Interviewer: The target is pseudoazurin, a copper-containing electron carrier from Rhodobacterales, and the starting design is a 93-residue minibinder.

Target sequence: MRIPTNPLRLLSVSLSLGFAPMFAQAEEHRILMLNAAADDAQHTNVFAPDILHIALGDTVTFIPRDEGHNTASKRGMIPEGAEPWNSPMDEEFSVTLTVPGIYGYLCLPHYEMGMVGLIIVGDGDANVQAARKVRHPGAARSAFRALFKEVDTLR

Starting design: MEEIVKEEIYIYPSDEGGLAVKIKLLTKSGIEIVGAIFPNDGIPVLVLRGVSKKGREFAYYEKVSPNLSPEEMVELIKKVIKEKLEENLKKLQ

Modelled complex:
Amino acid sequence: MRIPTNPLRLLSVSLSLGFAPMFAQAEEHRILMLNAAADDAQHTNVFAPDILHIALGDTVTFIPRDEGHNTASKRGMIPEGAEPWNSPMDEEFSVTLTVPGIYGYLCLPHYEMGMVGLIIVGDGDANVQAARKVRHPGAARSAFRALFKEVDTLR
Amino acid sequence: MEEIVKEEIYIYPSDEGGLAVKIKLLTKSGIEIVGAIFPNDGIPVLVLRGVSKKGREFAYYEKVSPNLSPEEMVELIKKVIKEKLEENLKKLQ
């Protein structure tokens, strides 16, 4: 007396969506170097925007809209493994950012006057605590504090 | 050649470690100049900014030797101020 067992073979169709690497097109972002903010002429010597959120592998181009400026990364305010930069005066300058984290930067002649900015690559978490601890001269201290406060409201 | 009518020199400990030097000048024509050397994370820089009565500006930086004494820093800042003020006089008018 044989009991027929009919095992229903479910054909598992593994839909392997081929991982075509979705190369997000690397984007170029622009930061203007200005003698005064467009919306407040009393806010002198600014990067615009002074907070920029970008994807991994994007390029940031600093545009010398006004004379008298450069861009330099701040030691201790870039993620480990990132390349620091220090642009010539009055030149258009590009940097491609391939390490996730927060990047603090400044204009060397106007640093103590508060001409500073942040670029956030990805979520920025890798080095945010270390970047907050860096000390700054003059008005740069309060300027970075305000930027980090704004970053906190955006998270 | 612009005549200097006021000069202030500050030598102080930098928050970055080491010494910083700052020089503030005022010329007879009313140009305000700040020149400074900062440690800049172990690669010290000379920075310079000037603004005229009319609000016209110039700025400059260069890398400098990490081995300068405070007195050598003062001398270098004054030298670079003189050079850059001369180069920028027409722009500041």

How does the binder sit on the target?

Designer: Every structure and binding effect described here is a computational prediction, not a measurement. The binder lays its strands against the target's loops. Its Val47, Ala59 and Tyr61 cover a largely nonpolar patch around target Met89, Leu108 and Pro109. Salt bridges flank that patch: binder Glu16 and Asp41 pair with target Lys74, binder Lys22 and Arg49 with target Glu112, and binder Lys91 with target Glu67.

Interviewer: Each trial mutates the baseline, meaning the best binder so far. What's the predicted effect of valine 47 to threonine on binding?

Designer: Negative. Valine rests against target Leu108 and Pro109, and threonine keeps both contacts. The shapes are similar, but a hydroxyl replaces a methyl, probably a poor trade against nonpolar side chains.

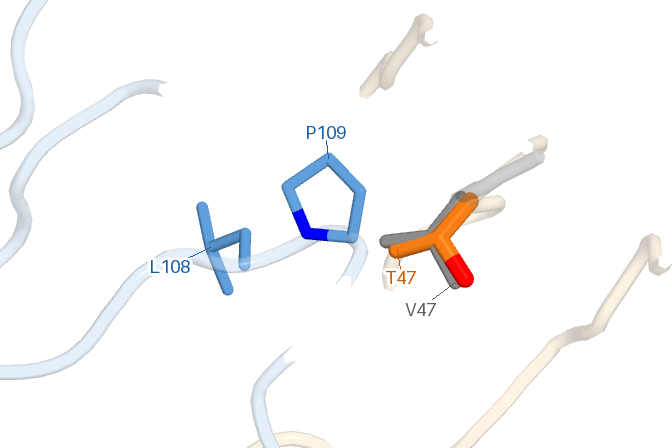
Valine 47 to threonine beside target Leu108 and Pro109, with the old side chain gray, the new one orange and target residues blue. Here and below, any dashes link polar atoms that lie close in one sampled model; the text follows the consensus of the predictions, so the two can differ.

Interviewer: Would valine 47 to alanine be preferred over the baseline?

Designer: No, the baseline is predicted to bind far better. The variant has no reliable placement on the target. Alanine is presumably too short to fill the space against target Leu108 and Pro109, so both size and nonpolar character seem to matter. Valine stays.

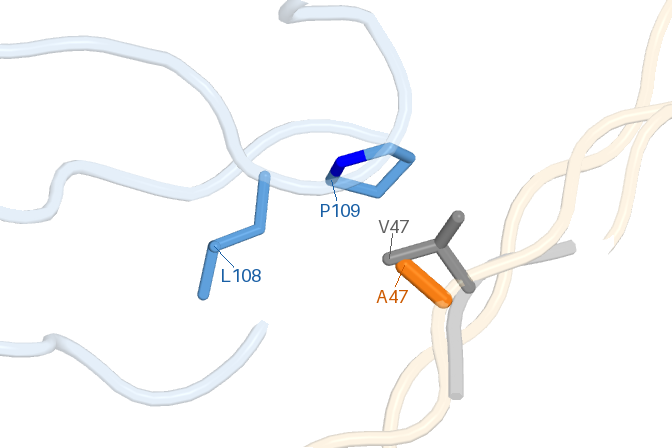
Valine 47 to alanine, with target Leu108 and Pro109.

Interviewer: Is the binder worse after tyrosine 61 to histidine?

Designer: Yes, it is expected to bind much worse. Tyrosine lies against target Asn70, Met89 and Leu108, and hydrogen-bonds to target Asn86 and the backbone of Ser87. With histidine, the binder's position is uncertain. A smaller, more polar ring may cover this patch poorly.

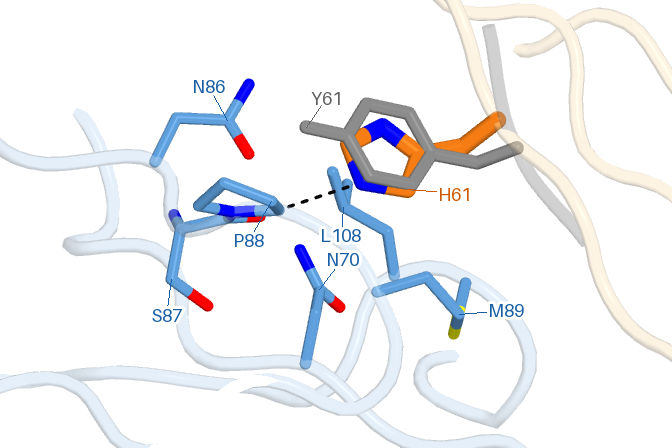
Tyrosine 61 to histidine, with target Asn70, Asn86, Ser87, Met89 and Leu108.

Interviewer: In what direction, if any, would phenylalanine 38 to tyrosine move binding?

Designer: Downward, in the prediction. Phenylalanine has no consistent target contact in this baseline, yet adding a hydroxyl leaves the complex without a dependable arrangement. The contacts don't explain this result.

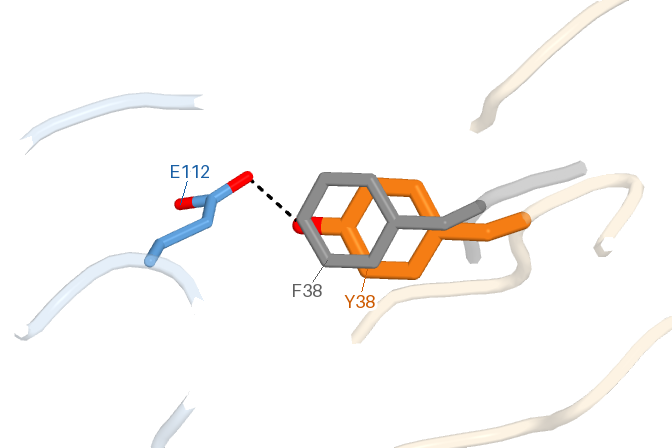
Phenylalanine 38 to tyrosine, with target Glu112.

Interviewer: What's the predicted effect of arginine 49 to methionine?

Designer: Strongly negative. Arginine forms a salt bridge with target Glu112, leans on that residue and target Met113, and hydrogen-bonds to the backbone of target Pro109. No convincing bound position emerges for the variant. Methionine offers a long chain but neither charge nor a hydrogen-bond donor, which likely accounts for the loss.

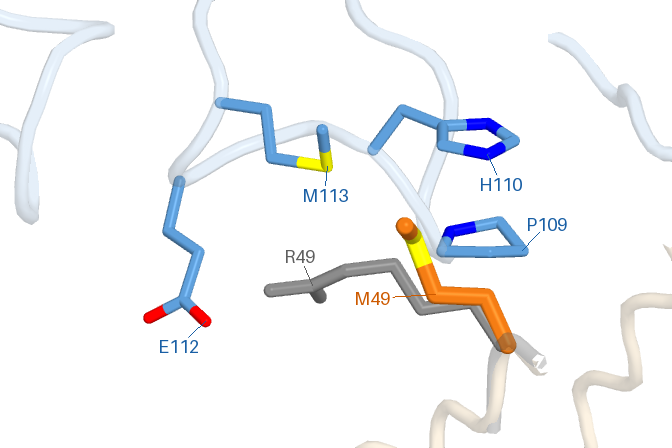
Arginine 49 to methionine, overlaid on the earlier design's pose, with target Pro109, His110, Glu112 and Met113.

Interviewer: Would phenylalanine 38 to methionine be preferred for engaging the target?

Designer: No, the baseline has better computed binding. Neither side chain keeps steady contact with the target. Binder Glu57 gains a hydrogen bond to target His110, so the contacts offer no clear cause for the decline.

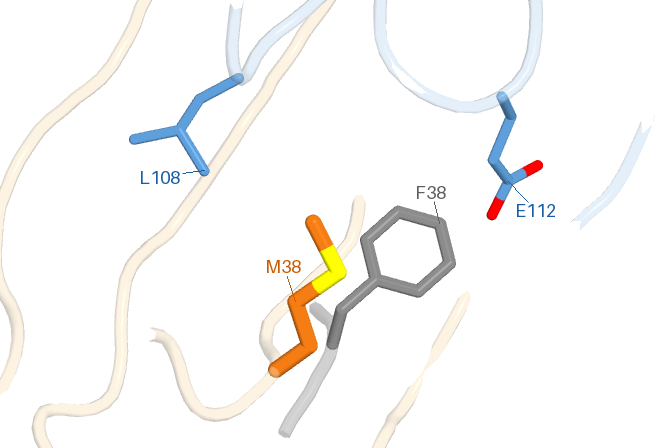
Phenylalanine 38 to methionine, with target Leu108 and Glu112.

Interviewer: Does alanine 59 to serine make a worse binder?

Designer: Yes, predicted binding is weaker. Alanine's methyl nestles against target Gly68 and Pro109, while the serine variant can't be placed with confidence. My inference is that a hydroxyl here gives up water without finding a good partner.

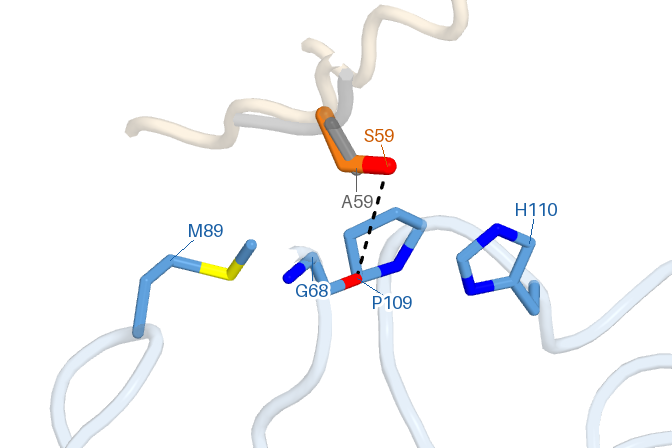
Alanine 59 to serine, with target Gly68, Met89, Pro109 and His110.

Interviewer: Which way, if any, would tyrosine 61 to methionine move binding?

Designer: Upward, as modelled, and this becomes the baseline. Methionine gives up the hydrogen bonds to target Asn86 and Ser87, keeps the packing against target Asn70, Met89 and Leu108, and adds Pro109. A flexible nonpolar chain may fit this surface well enough to outweigh the lost bonds.

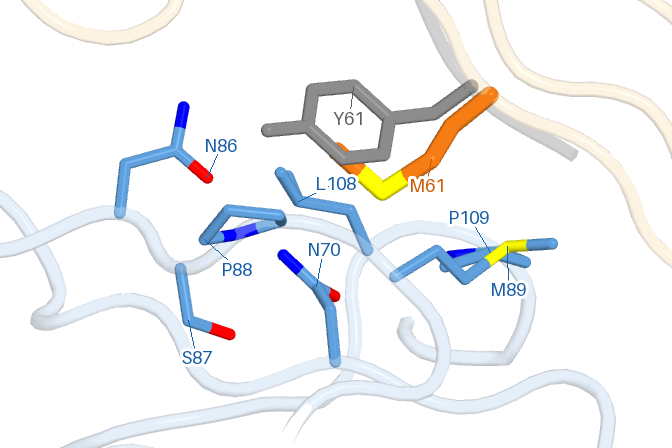
Tyrosine 61 to methionine, with target Asn70, Asn86, Ser87, Met89, Leu108 and Pro109.

Interviewer: What's the expected effect of phenylalanine 38 to tryptophan?

Designer: Neutral. With Met61 in the binder, its Phe38 now sits against target Leu108. Tryptophan only grazes target Leu108 and Tyr111, so the larger ring seems tolerated without adding useful packing. Phenylalanine stays.

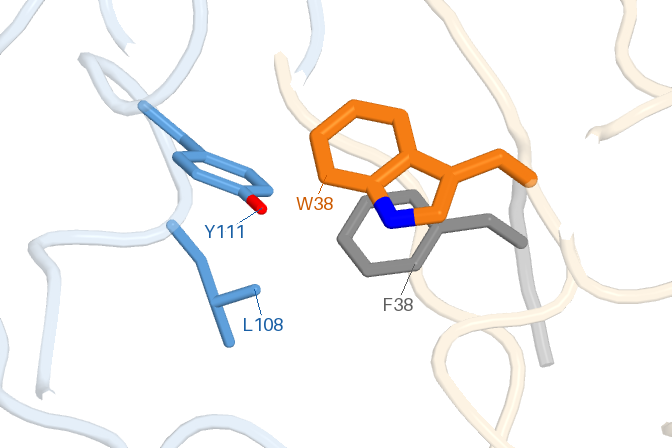
Phenylalanine 38 to tryptophan, with target Leu108 and Tyr111.

Interviewer: Would glutamate 16 to lysine be preferred over the baseline?

Designer: No, the baseline is predicted to bind far better. This loop glutamate pairs with target Lys74 and lies against target Arg75, to which its backbone also hydrogen-bonds. The lysine variant has no trustworthy docked position. Reversing the charge probably turns attraction into repulsion.

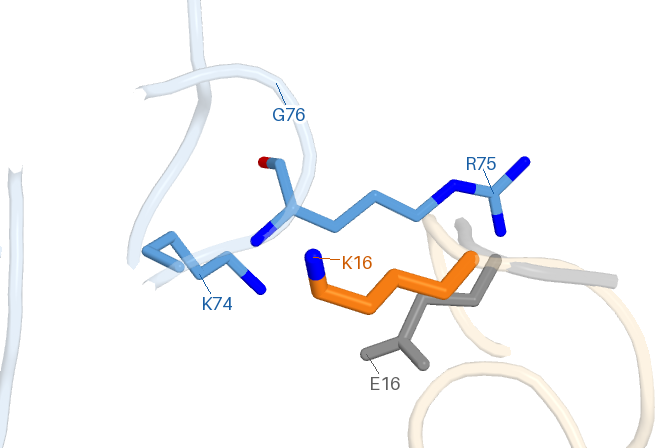
Glutamate 16 to lysine, overlaid on the earlier design's pose, with target Lys74, Arg75 and Gly76.

Interviewer: Is the binder worse after methionine 61 to valine?

Designer: Yes, its computed binding is weaker. Valine still touches target Met89 and Leu108 but loses Asn70 and Pro109. Binder Arg49 also loses its salt bridge to target Glu112, though binder Glu57 gains a hydrogen bond to target His110. Being nonpolar appears insufficient without methionine's reach.

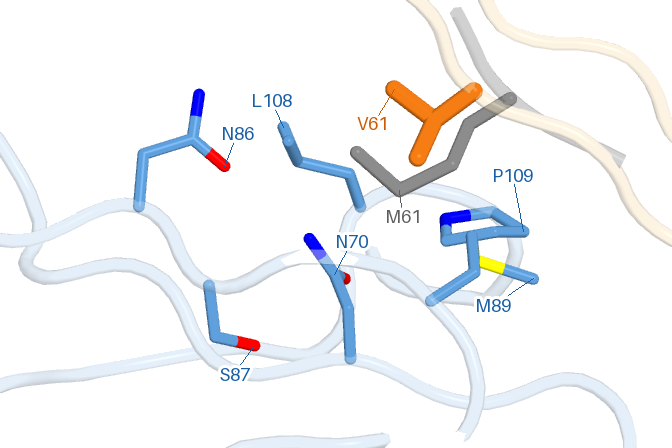
Methionine 61 to valine, with target Asn70, Met89, Leu108 and Pro109.

Interviewer: In what direction, if any, would glycine 17 to leucine move binding?

Designer: Downward, by prediction. Glycine just brushes target Arg75, and leucine finds no lasting contact. Next door, binder Glu16 loses its salt bridge to target Lys74, while binder Glu57 gains packing and a hydrogen bond with target His110. Glycine may permit a backbone shape that aims the neighboring glutamate at its partner.

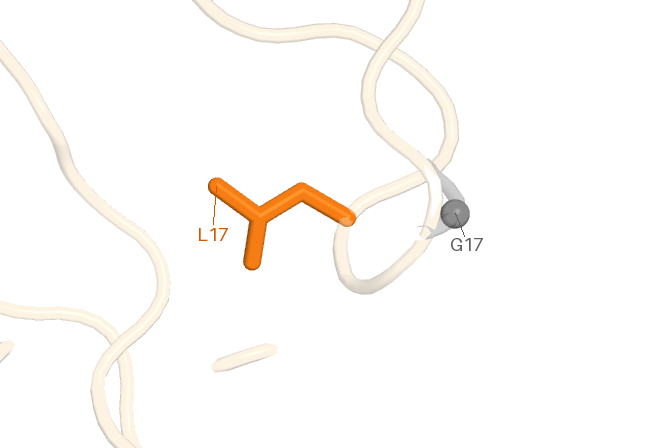
Glycine 17 to leucine, with the old binder overlaid on the new pose and no target residue near enough to draw.

Interviewer: What's the modelled effect of phenylalanine 38 to histidine?

Designer: Negative. The ring's contact with target Leu108 disappears. Binder Val47 also loses touch with target Pro109, and binder Arg49 loses its salt bridge to target Glu112, although binder Glu57 again bonds to target His110. Taken together, the substitutions suggest that a large, mostly nonpolar ring at position 38 helps support the surrounding interface.

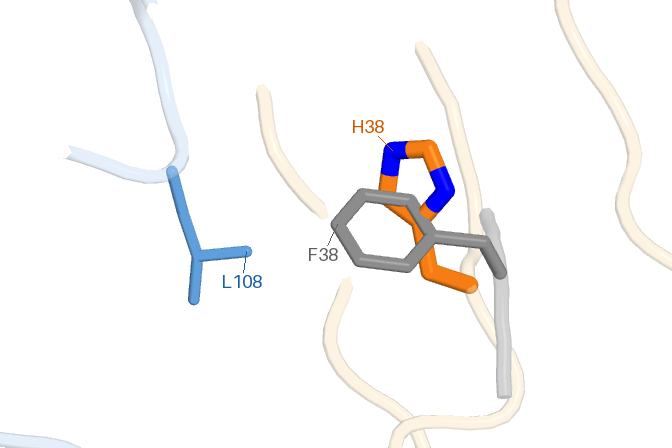
Phenylalanine 38 to histidine, with target Leu108.

Interviewer: Would alanine 59 to arginine be preferred for engaging the target?

Designer: No, the baseline's predicted binding is much stronger. Alanine fits closely against target Gly68 and Pro109, and with arginine the binder's placement is unresolved. A long charged chain probably has no room there. Given the serine result too, this spot seems to favor something small and nonpolar.

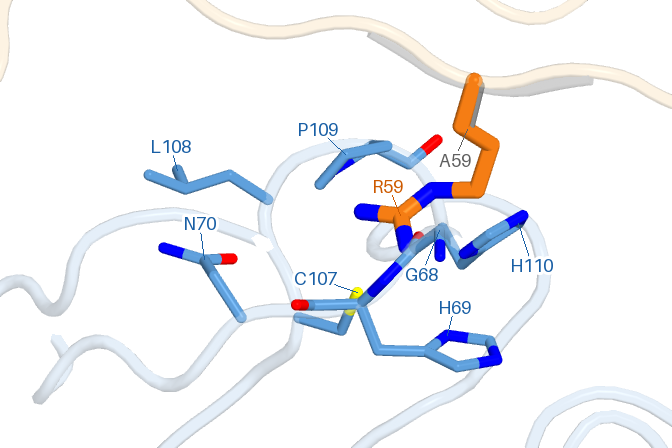
Alanine 59 to arginine, overlaid on the earlier design's pose, with target Gly68, His69, Asn70, Leu108, Pro109 and His110.

Interviewer: Does glutamate 16 to arginine make a worse binder?

Designer: Yes, it is expected to bind far worse. The acid that pairs with target Lys74 is gone, and no reliable complex emerges. As with lysine, the likely problem is a positive charge facing target Lys74 and Arg75.

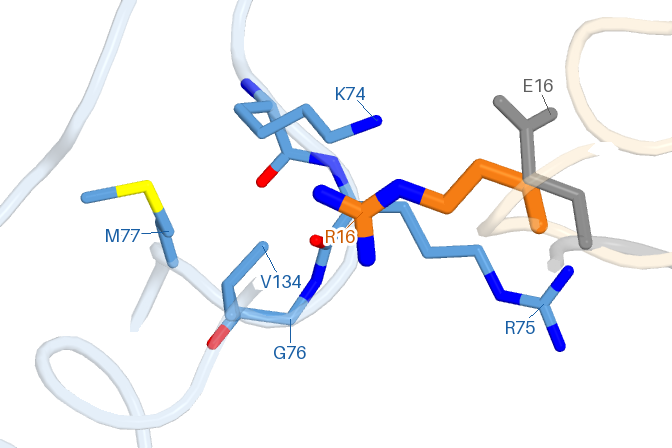
Glutamate 16 to arginine, overlaid on the earlier design's pose, with target Lys74, Arg75, Gly76, Met77 and Val134.

Interviewer: Which way, if any, would valine 45 to tyrosine move binding?

Designer: Sharply upward in the prediction, making this the new baseline. Valine, on the same strand as binder Val47, touches only target Leu108. Tyrosine keeps that contact and reaches target Asn86, both packing against it and hydrogen-bonding to it. Elsewhere, binder Glu16 gains a salt bridge with target Arg75, and binder Asn40 settles against target Leu108. A ring tipped with a hydroxyl seems well suited to where the nonpolar patch meets its polar rim.

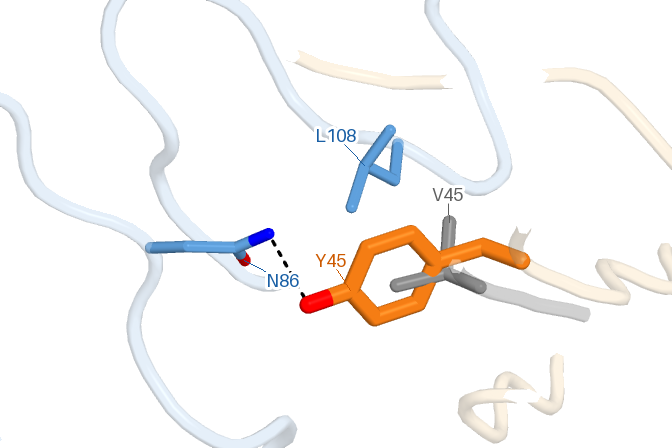
Valine 45 to tyrosine, with target Asn86 and Leu108.

Interviewer: What's the predicted effect of asparagine 40 to histidine?

Designer: Positive, and the mutation is kept. Asparagine contacts only target Leu108, whereas histidine fits against target Ala72, Lys74, Leu106 and Leu108 and hydrogen-bonds to the backbone of Ser73. Binder Asp15 gains a salt bridge with target Arg135. Binder Asp41 regains its bridge to target Lys74 and adds a hydrogen bond from its backbone to target Arg75, though binder Glu16 stops packing against that arginine. The ring plausibly supplies a broader surface while retaining the ability to hydrogen-bond.

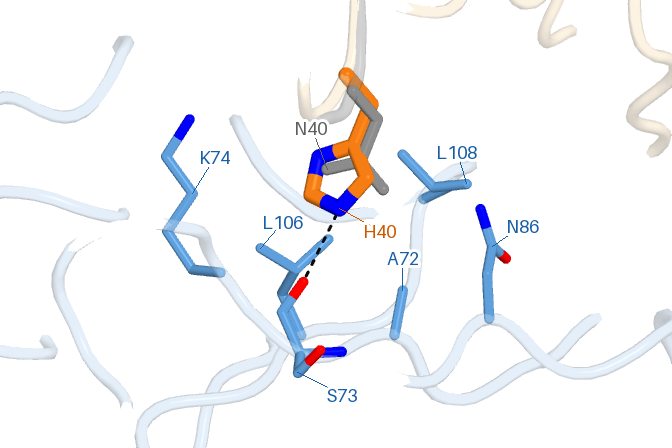
Asparagine 40 to histidine, with target Ala72, Ser73, Lys74, Leu106 and Leu108.

Interviewer: Which design comes out best overall?

Designer: The one combining tyrosine 61 to methionine, valine 45 to tyrosine and asparagine 40 to histidine. It is predicted to bind far better than the starting design, and its interface is modelled with confidence.

Final design: MEEIVKEEIYIYPSDEGGLAVKIKLLTKSGIEIVGAIFPHDGIPYLVLRGVSKKGREFAYMEKVSPNLSPEEMVELIKKVIKEKLEENLKKLQ

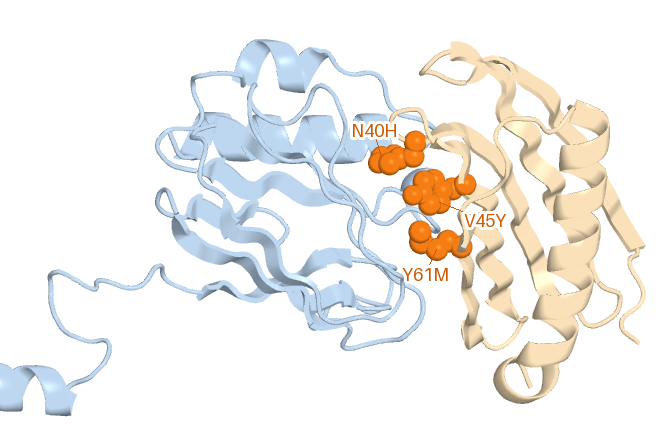
The whole final complex, with the target pale blue, the binder pale orange and side chains that differ from the start as orange spheres.

Interviewer: So what does this target want from a binder?

Designer: The predictions favor a closely fitted nonpolar center over target Leu108 and Pro109. On the binder, that means valine at 47, a small alanine at 59, a long, flexible methionine at 61, and phenylalanine at 38, where tryptophan does about as well. Beside that center, they favor rings that both pack and hydrogen-bond: binder Tyr45 toward target Asn86, and binder His40 toward the backbone of target Ser73.

Around the edge, they favor complementary charges. Binder Asp15, Glu16 and Asp41 face the target's basic Lys74, Arg75 and Arg135, while binder Lys22 and Arg49 meet target Glu112, and binder Lys91 meets target Glu67. Among these, only binder positions 16 and 49 have direct support from mutations.

The predictions argue against a positive charge at binder position 16, losing the arginine at 49, replacing the glycine at 17 with something bulky, adding polarity or bulk at 59, and putting shorter or more polar side chains at 47 or 61. They also caution against judging by hydrogen bonds alone: every variant that gains the bond from binder Glu57 to target His110 fares worse, while methionine at 61 gives up hydrogen bonds and still improves predicted binding.